The target is a DUF2007 domain-containing protein from a Gammaproteobacteria bacterium.

Target sequence: MFSRIAYSTDIAEFVLMTALLRDHGIEVLDMMRAGHVSIAGVDHGFYVQVPESQMIKARRWLTDSEFSHCVITEKTG

Starting nanobody, numbered sequentially along its chain: QVQLVESGGGLVQAGGSLRLSCAASGSGFSKSSIGWYRQAPGKQRDFLAVISSGGITAYADSVKGRFTISRDNAKNTAYLQMNSLKVEDTAVYYCAANDFISRGNTYWGQGTQVTVSS

In silico complex, binder last:
């Protein structure tokens, strides 16, 4: 199961976060289906999604990086 | 505030290589992420590559393996090495600077033309 751990409205910032996490062996949900946001949507951005089993490690890597401002605590529904 | 000027564009044969430069003036280059984009006539601007202030790089799938982004903070310059160029790579190439931490404006260069002939 994948959970949202970070958010950005900028594609460059988003792909940097995914590269950082993947360099540390963290699985990140493929952008092919999750990375595009139509102009009609309320959020015009990108969610970084990782397996629940890797959430704590993934958040730690992002929090210790220049992307700490992107980290979110999303309630699962 | 940062000003960006691209250079190194030109005419090149398919299969060839070019190295683009993105020279920054003003302040803030070392804190910025630098991205490269391109735009062909009548098309939207496409993301190509980005390098963070800390040196992390990422690429669009369309250019992965052919393009390499780098930066030299001592020279306030970022580079895009473009190899194995195709006619489809013909476009105006732009660099952009973002300080994602401060969430400031994106600063764009004026662009450099790259034309790939068969």
């Amino acid at each position: 199961m994948f959970s949202r751990i970070a958010y950005s409205t900028d594609i460059a910032e988003f792909v940097l976060m995914t590269a950082l996490l993947r360099d540390h062996g963290i699985e990140v949900l493929d952008m092919m289906r999750a990375g595009h946001v139509s102009i009609a949507g309320v959020d015009h951005g990108f969610y970084v999604q990782v397996p629940e089993s890797q959430m704590i490690k993934a958040r730690r890597w992002l929090t210790d990086s220049e992307f700490s401002h992107c980290v979110i605590t999303e309630k699962t529904g | 505030q940062v000003q960006l000027v691209e250079s190194g564009g030109g005419l090149v044969q398919a299969g060839g290589s070019l190295r683009l430069s993105c020279a920054a003036s003003g302040s803030g280059f070392s804190k910025s992420s630098i991205g490269w984009y391109r735009q062909a006539p009548g098309k939207q601007r496409d993301f190509l590559a980005v390098i963070s202030s800390g040196g992390i790089t990422a690429y669009a799938d369309s250019v992965k393996g052919r393009f390499t982004i780098s930066r030299d903070n001592a020279k306030n310059t970022a580079y895009l090495q473009m190899n194995s160029l195709k006619v489809e790579d013909t476009a105006v190439y732009y660099c952009a600077a973002n300080d994602f931490i401060s969430r400031g404006n994106t600063y764009w260069g004026q662009g450099t033309q790259v034309t790939v002939s068969s």

All structures and changes in binding described here come from prediction, not from measurement.

Problem: The first step makes T57->M/F100->N in the binder. T57, in CDR2, only grazes target L16 and A19. F100, in CDR3, rests against target D10, A12 and E13, and its backbone hydrogen-bonds to H69. How does the variant compare with its parent, the starting design?

Solution: It ranks far lower. M57 makes the same faint contacts, while N100 has no lasting hold on the target. Losing the aromatic ring is the likelier cause, though this step does not separate the edits.

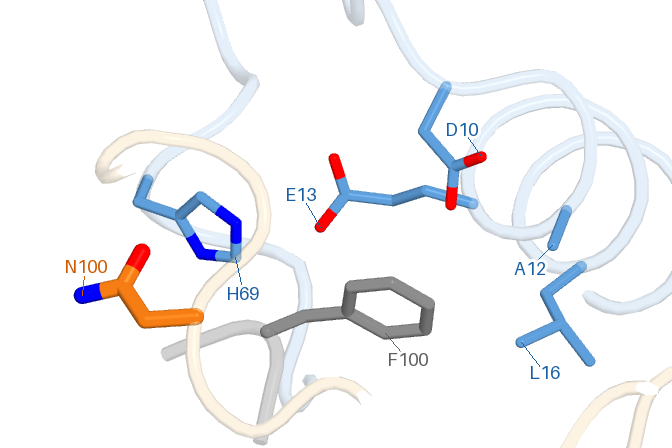
F100->N near target D10, A12, E13, L16 and H69, with the old side chain gray, the new one orange and target residues blue. Only one of the repeated predictions is pictured each time, with dashes for its possible hydrogen bonds; the text follows the consensus of the predictions, so the two can differ.

Problem: Binder S33, in CDR1, brushes target L16 and E66. In CDR2, S52 lies against L16 and hydrogen-bonds to E66, as does the backbone of G54. What follows from S33->N/S52->D/G54->R?

Solution: The modelled interaction gets much weaker, and the parent stays. No reliable pose emerges, so the new contacts are unknown. An aspartate at 52 could repel the acidic target E66, but any of the edits may contribute.

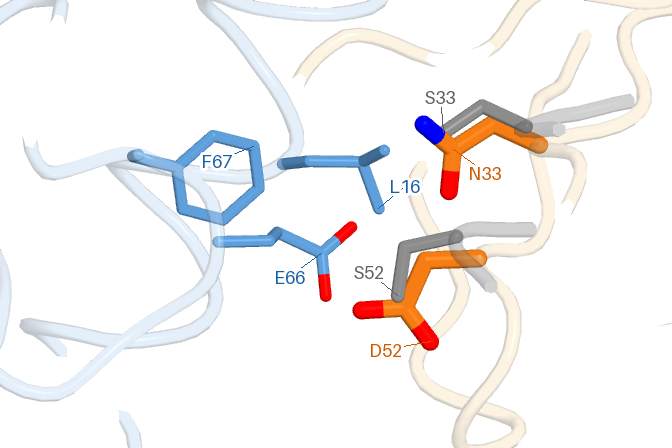
S52->D and S33->N beside target L16, E66 and F67.

Problem: Binder V50, in CDR2, sits against target A12 and L16, while I101, in CDR3, just reaches target E66 and H69. What does V50->W/I101->E do?

Solution: The variant falls far below the parent and cannot be placed with confidence. Tryptophan may be too large for the space against the target helix, and glutamate may bring an unwelcome negative charge toward E66.

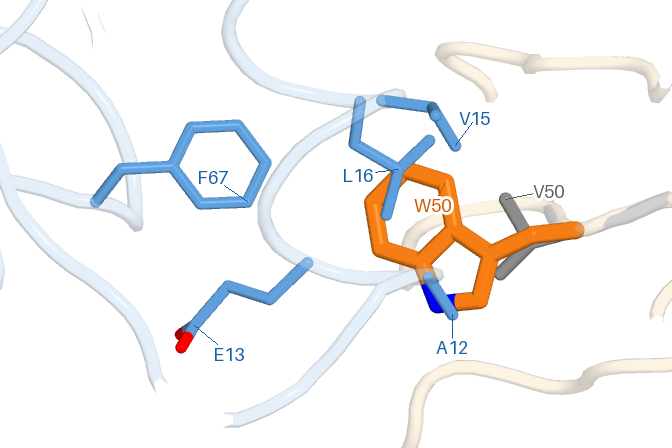
V50->W, laid onto the parent's pose, with target A12, E13, V15, L16 and F67.

Problem: This step makes G54->D/I56->L in CDR2. The backbone of G54 hydrogen-bonds to target E66, and I56 leans on target L16 and L20. Which way does the ranking move?

Solution: The design ranks higher and becomes the parent, carrying both edits forward. L56 covers target A19 as well as L16 and L20, whereas D54 puts a negative charge near E66. Leucine's shape plausibly suits this hydrophobic patch well enough to outweigh the repulsion, but neither edit is tested alone.

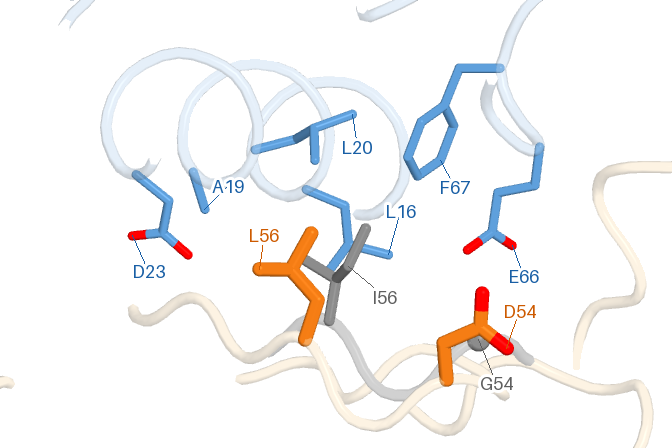
I56->L and G54->D with target L16, A19, L20, D23, E66 and F67.

Problem: In the new parent, binder F100 still lies across target D10, A12 and E13. What happens with F100->N on its own?

Solution: A much weaker modelled interaction results, with no dependable pose, and the edit is dropped. This time the loss belongs to position 100 alone. A small polar amide probably cannot replace the broad surface of the ring.

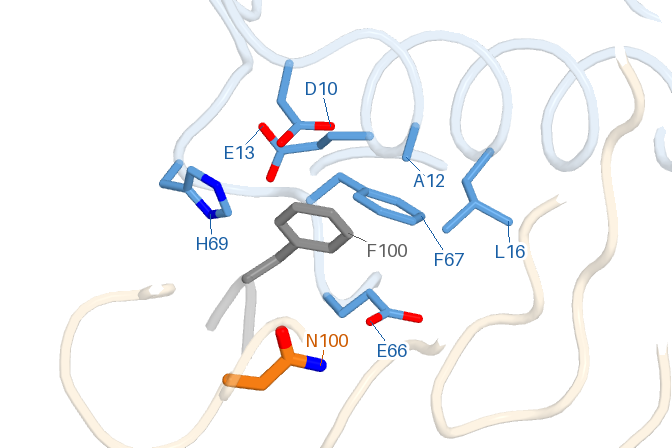
F100->N, superimposed on the parent's pose, with target D10, A12, E13, L16, E66, F67 and H69.

Problem: Binder A58, in CDR2, sets its methyl group against target V15 and L16. How does A58->V fare?

Solution: It ranks lower, so alanine stays. V58 touches the same target residues, and the contacts alone do not explain the decline. A branched side chain may fit less comfortably this close to the helix.

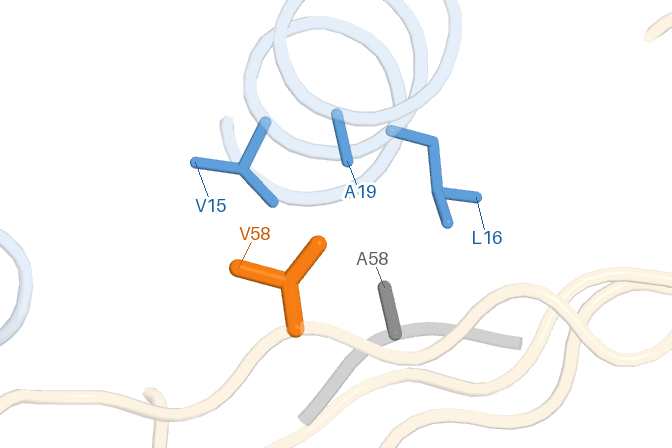
A58->V beside target V15, L16 and A19.

Problem: Binder S33 skims target L16 and E66, S52 rests on L16, and R103, in CDR3, lies against target H69. What is the effect of S33->R/S52->E/R103->K?

Solution: The modelled interaction is far weaker than the parent's, and the binder finds no trustworthy placement. Long, charged replacements for the serines may crowd the hydrophobic L16, although no single edit can be blamed.

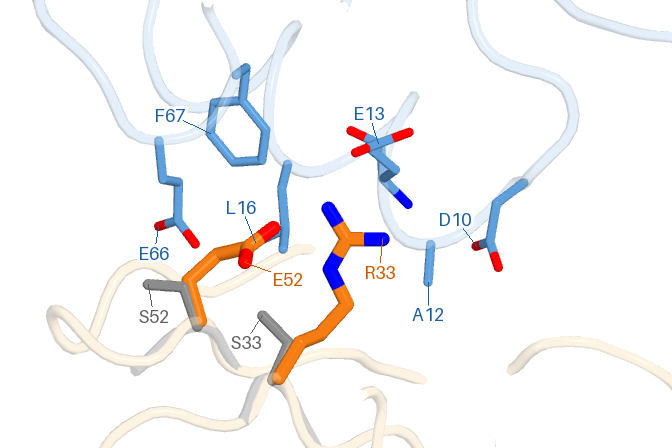
S33->R and S52->E, laid onto the parent's pose, with target D10, A12, E13, L16, E66 and F67.

Problem: Consider S53->G/L56->E in CDR2. In the parent, S53 has only glancing contact with target E66, while L56 covers target L16, A19 and L20. Where does the variant rank?

Solution: Far lower, and its pose is too uncertain to read. Glutamate is costly to bury against nonpolar side chains, which makes it the main suspect. Glycine may also loosen the loop.

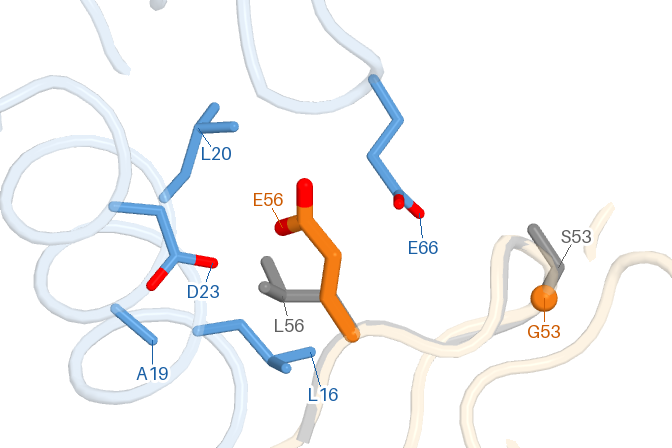
L56->E and S53->G, overlaid on the parent's pose, with target L16, A19, L20, D23 and E66.

Problem: F100->L keeps a hydrophobic side chain where the binder's ring meets target D10, A12 and E13. How does the prediction respond?

Solution: The modelled interaction weakens sharply, so the parent keeps F100. L100 touches target E66 instead of the ring's partners. Binder S53 gains a hydrogen bond to E66, and binder I101 loses its packing there. Hydrophobicity alone seems insufficient at 100, where the ring's flat shape and reach probably matter.

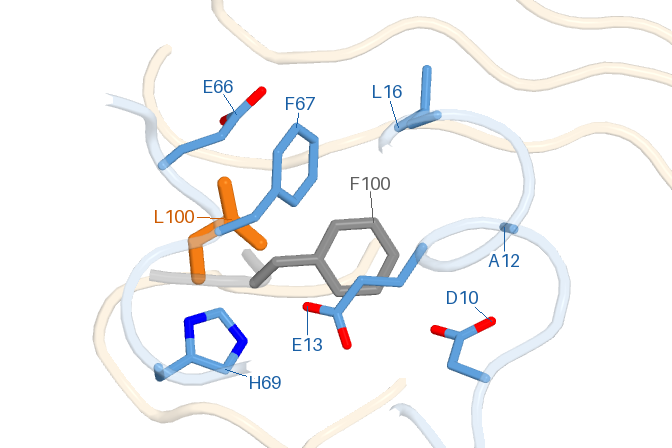
F100->L among target D10, A12, E13, L16, E66, F67 and H69.

Problem: Binder S33 lightly touches target L16 and E66, S52 sits on L16, and F100 meets target D10, A12 and E13. What comes of S33->G/S52->T/F100->W?

Solution: The design ranks far below the parent, without a credible pose. Tryptophan is aromatic but may be too bulky here. Because the serines change as well, this step cannot settle that point.

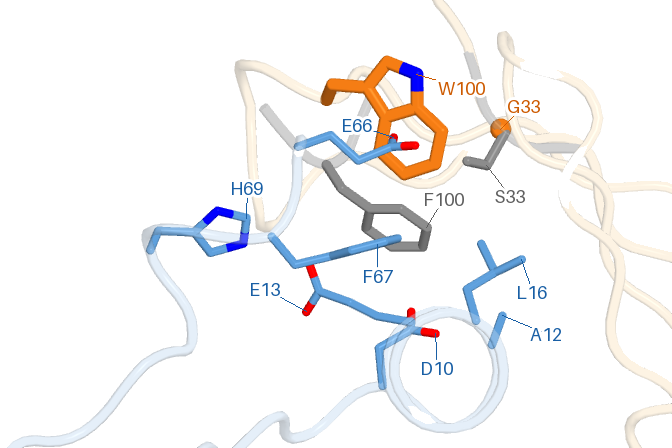
F100->W and S33->G, laid onto the parent's pose, with target D10, A12, E13, L16, E66, F67 and H69.

Problem: The next step is S52->K/F100->M/R103->K. Binder S52 contacts target L16, F100 contacts target D10, A12 and E13, and R103 contacts target H69. Does the modelled interaction get stronger or weaker?

Solution: It gets much weaker, and no new contacts can be assigned with confidence. Flexible methionine may be a poor substitute for a rigid ring, though either lysine could add to the loss.

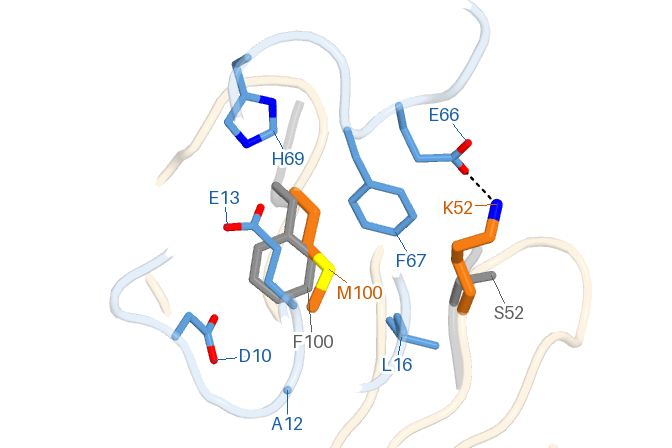
F100->M and S52->K near target D10, A12, E13, L16, E66, F67 and H69.

Problem: Binder V50 nestles against target A12 and L16, and S52 also touches L16. How does V50->K/S52->Y compare with the parent?

Solution: It ranks much lower and has no settled pose. Lysine would bring a charge into a nonpolar contact, and tyrosine needs far more room than serine. Either could disrupt the fit of CDR2.

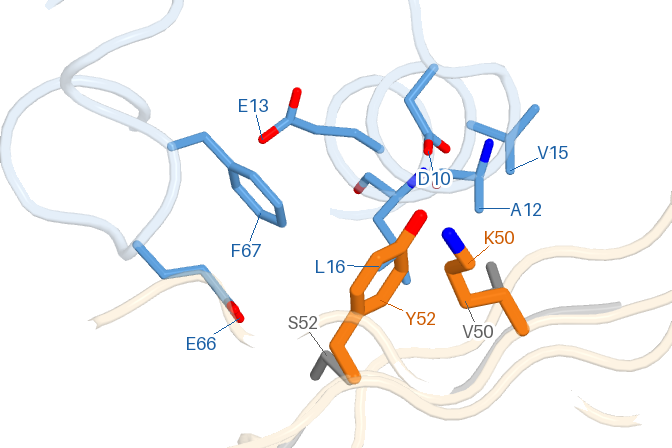
S52->Y and V50->K, superimposed on the parent's pose, with target D10, A12, E13, V15, L16, E66 and F67.

Problem: Binder L56 spans target L16, A19 and L20. What does L56->P change?

Solution: The modelled interaction becomes far weaker, and leucine is retained. P56 merely grazes L16 and no longer reaches A19 or L20. Proline's compact ring probably leaves the patch uncovered, and it may also strain the binder's backbone.

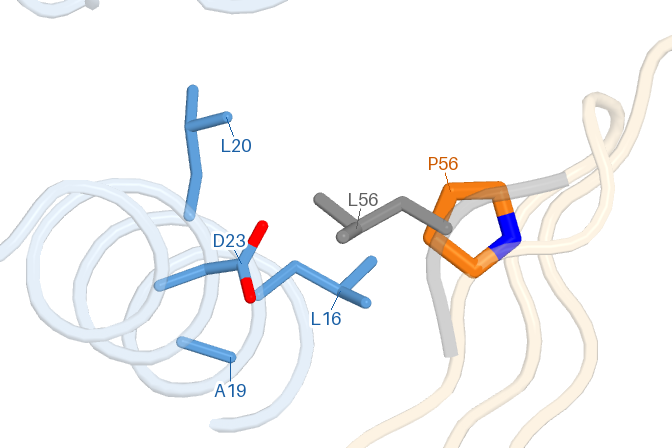
L56->P beside target L16, A19, L20 and D23.

Problem: F100->Y adds a hydroxyl to the binder ring that lies against target D10, A12 and E13. What is the outcome?

Solution: The modelled interaction gets stronger, and this design becomes the parent. Y100 presses against target D10, E13 and F67, and hydrogen-bonds to D10 and the backbone of E13. Tyrosine appears to preserve the flat ring that asparagine and leucine lack, while adding a polar group where the target offers partners.

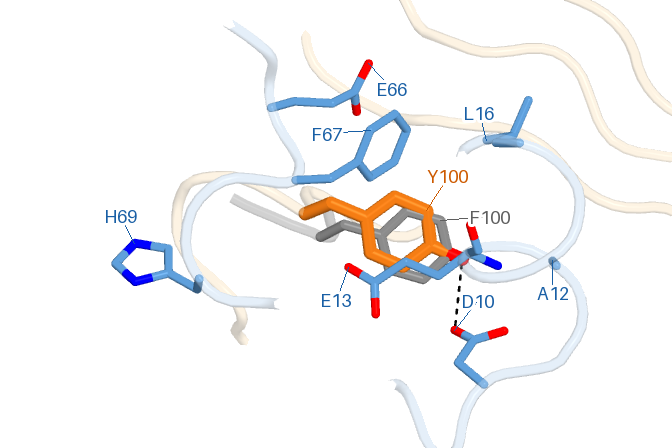
F100->Y among target D10, A12, E13, L16, E66, F67 and H69.

Problem: With Y100 in place, binder S52 still rests on target L16. How does S52->T, which adds only a methyl group, rank?

Solution: It lands far lower, with no reliable pose, and is discarded. There are no contacts to explain the result, but threonine branches right next to the backbone, where space may be tight. This edit could also account for the earlier loss that involved F100->W.

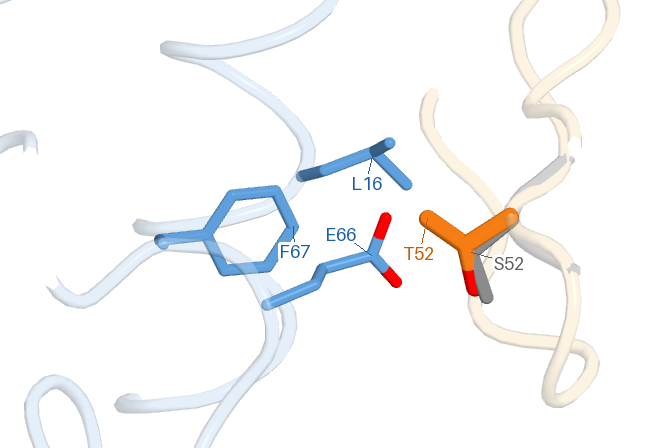
S52->T, laid onto the parent's pose, with target L16, E66 and F67.

Problem: Binder S52 touches target L16, D54 sits near the like-charged target E66, and I101 lies against E66. What results from S52->N/D54->K/I101->A?

Solution: The design ranks higher, and all three edits pass into the new parent. N52 keeps the L16 contact and hydrogen-bonds to E66. K54 makes no persistent contact, A101 still meets E66, and binder Y100 now also reaches target L16. The new hydrogen bond and relief from repulsion are plausible reasons, though their shares are unknown. Unlike threonine, asparagine branches farther from the backbone, which may let it fit.

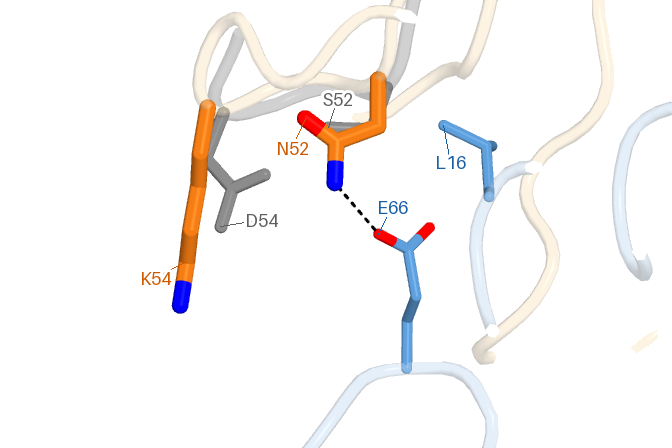
S52->N and D54->K beside target L16 and E66.

Problem: V50->L lengthens the binder side chain that meets target A12 and L16. How does the design respond?

Solution: Its modelled interaction gets much weaker, so valine stays. L50 touches the same target residues, but binder N52 loses its hydrogen bond to E66. The extra bulk may nudge CDR2 out of position, which would also fit the losses in variants carrying tryptophan or lysine at 50.

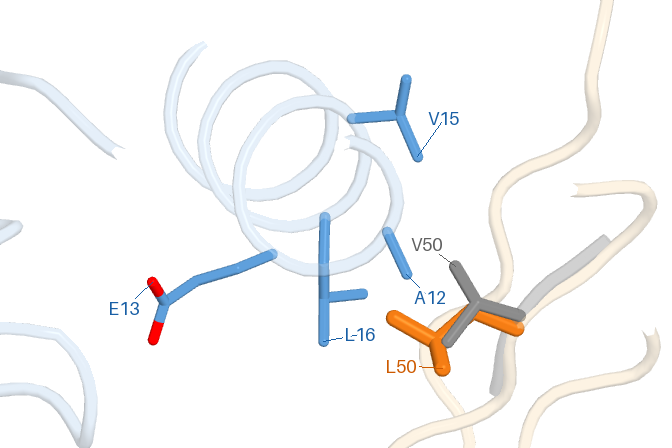
V50->L with target A12, E13, V15 and L16.

The best design carries S52->N/G54->K/I56->L/F100->Y/I101->A relative to the start. It ranks far higher than the starting nanobody, and its interface is predicted with confidence.

Final sequence: QVQLVESGGGLVQAGGSLRLSCAASGSGFSKSSIGWYRQAPGKQRDFLAVINSKGLTAYADSVKGRFTISRDNAKNTAYLQMNSLKVEDTAVYYCAANDYASRGNTYWGQGTQVTVSS

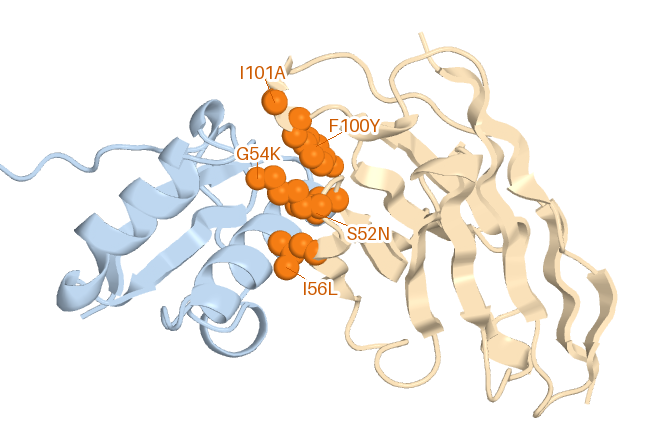
The whole final complex, with the target pale blue, the binder pale orange and side chains that differ from the start as orange spheres.

The predictions favor a binder that covers the target's nonpolar helical face with closely sized side chains. Framework F47, never edited, lies on target I11, A12 and V15. Valine suits binder position 50 against target A12 and L16, leucine suits 56 across L16, A19 and L20, and alanine suits 58 beside V15. At 100 they favor a six-membered aromatic ring, preferably tyrosine, which hydrogen-bonds to target D10 and touches E13, L16 and F67.

Around target E66, the favored combination is a neutral hydrogen-bonding asparagine at 52, lysine in place of aspartate at 54, and alanine at 101, though these are supported only as a group. Binder R103 rests on target H69.

The predictions argue most directly against extra bulk at 50 or 58, threonine at 52, proline at 56, and loss of the ring at 100. Charged residues at 50, 52 or 56 also look unfavorable, although they appear only alongside other edits.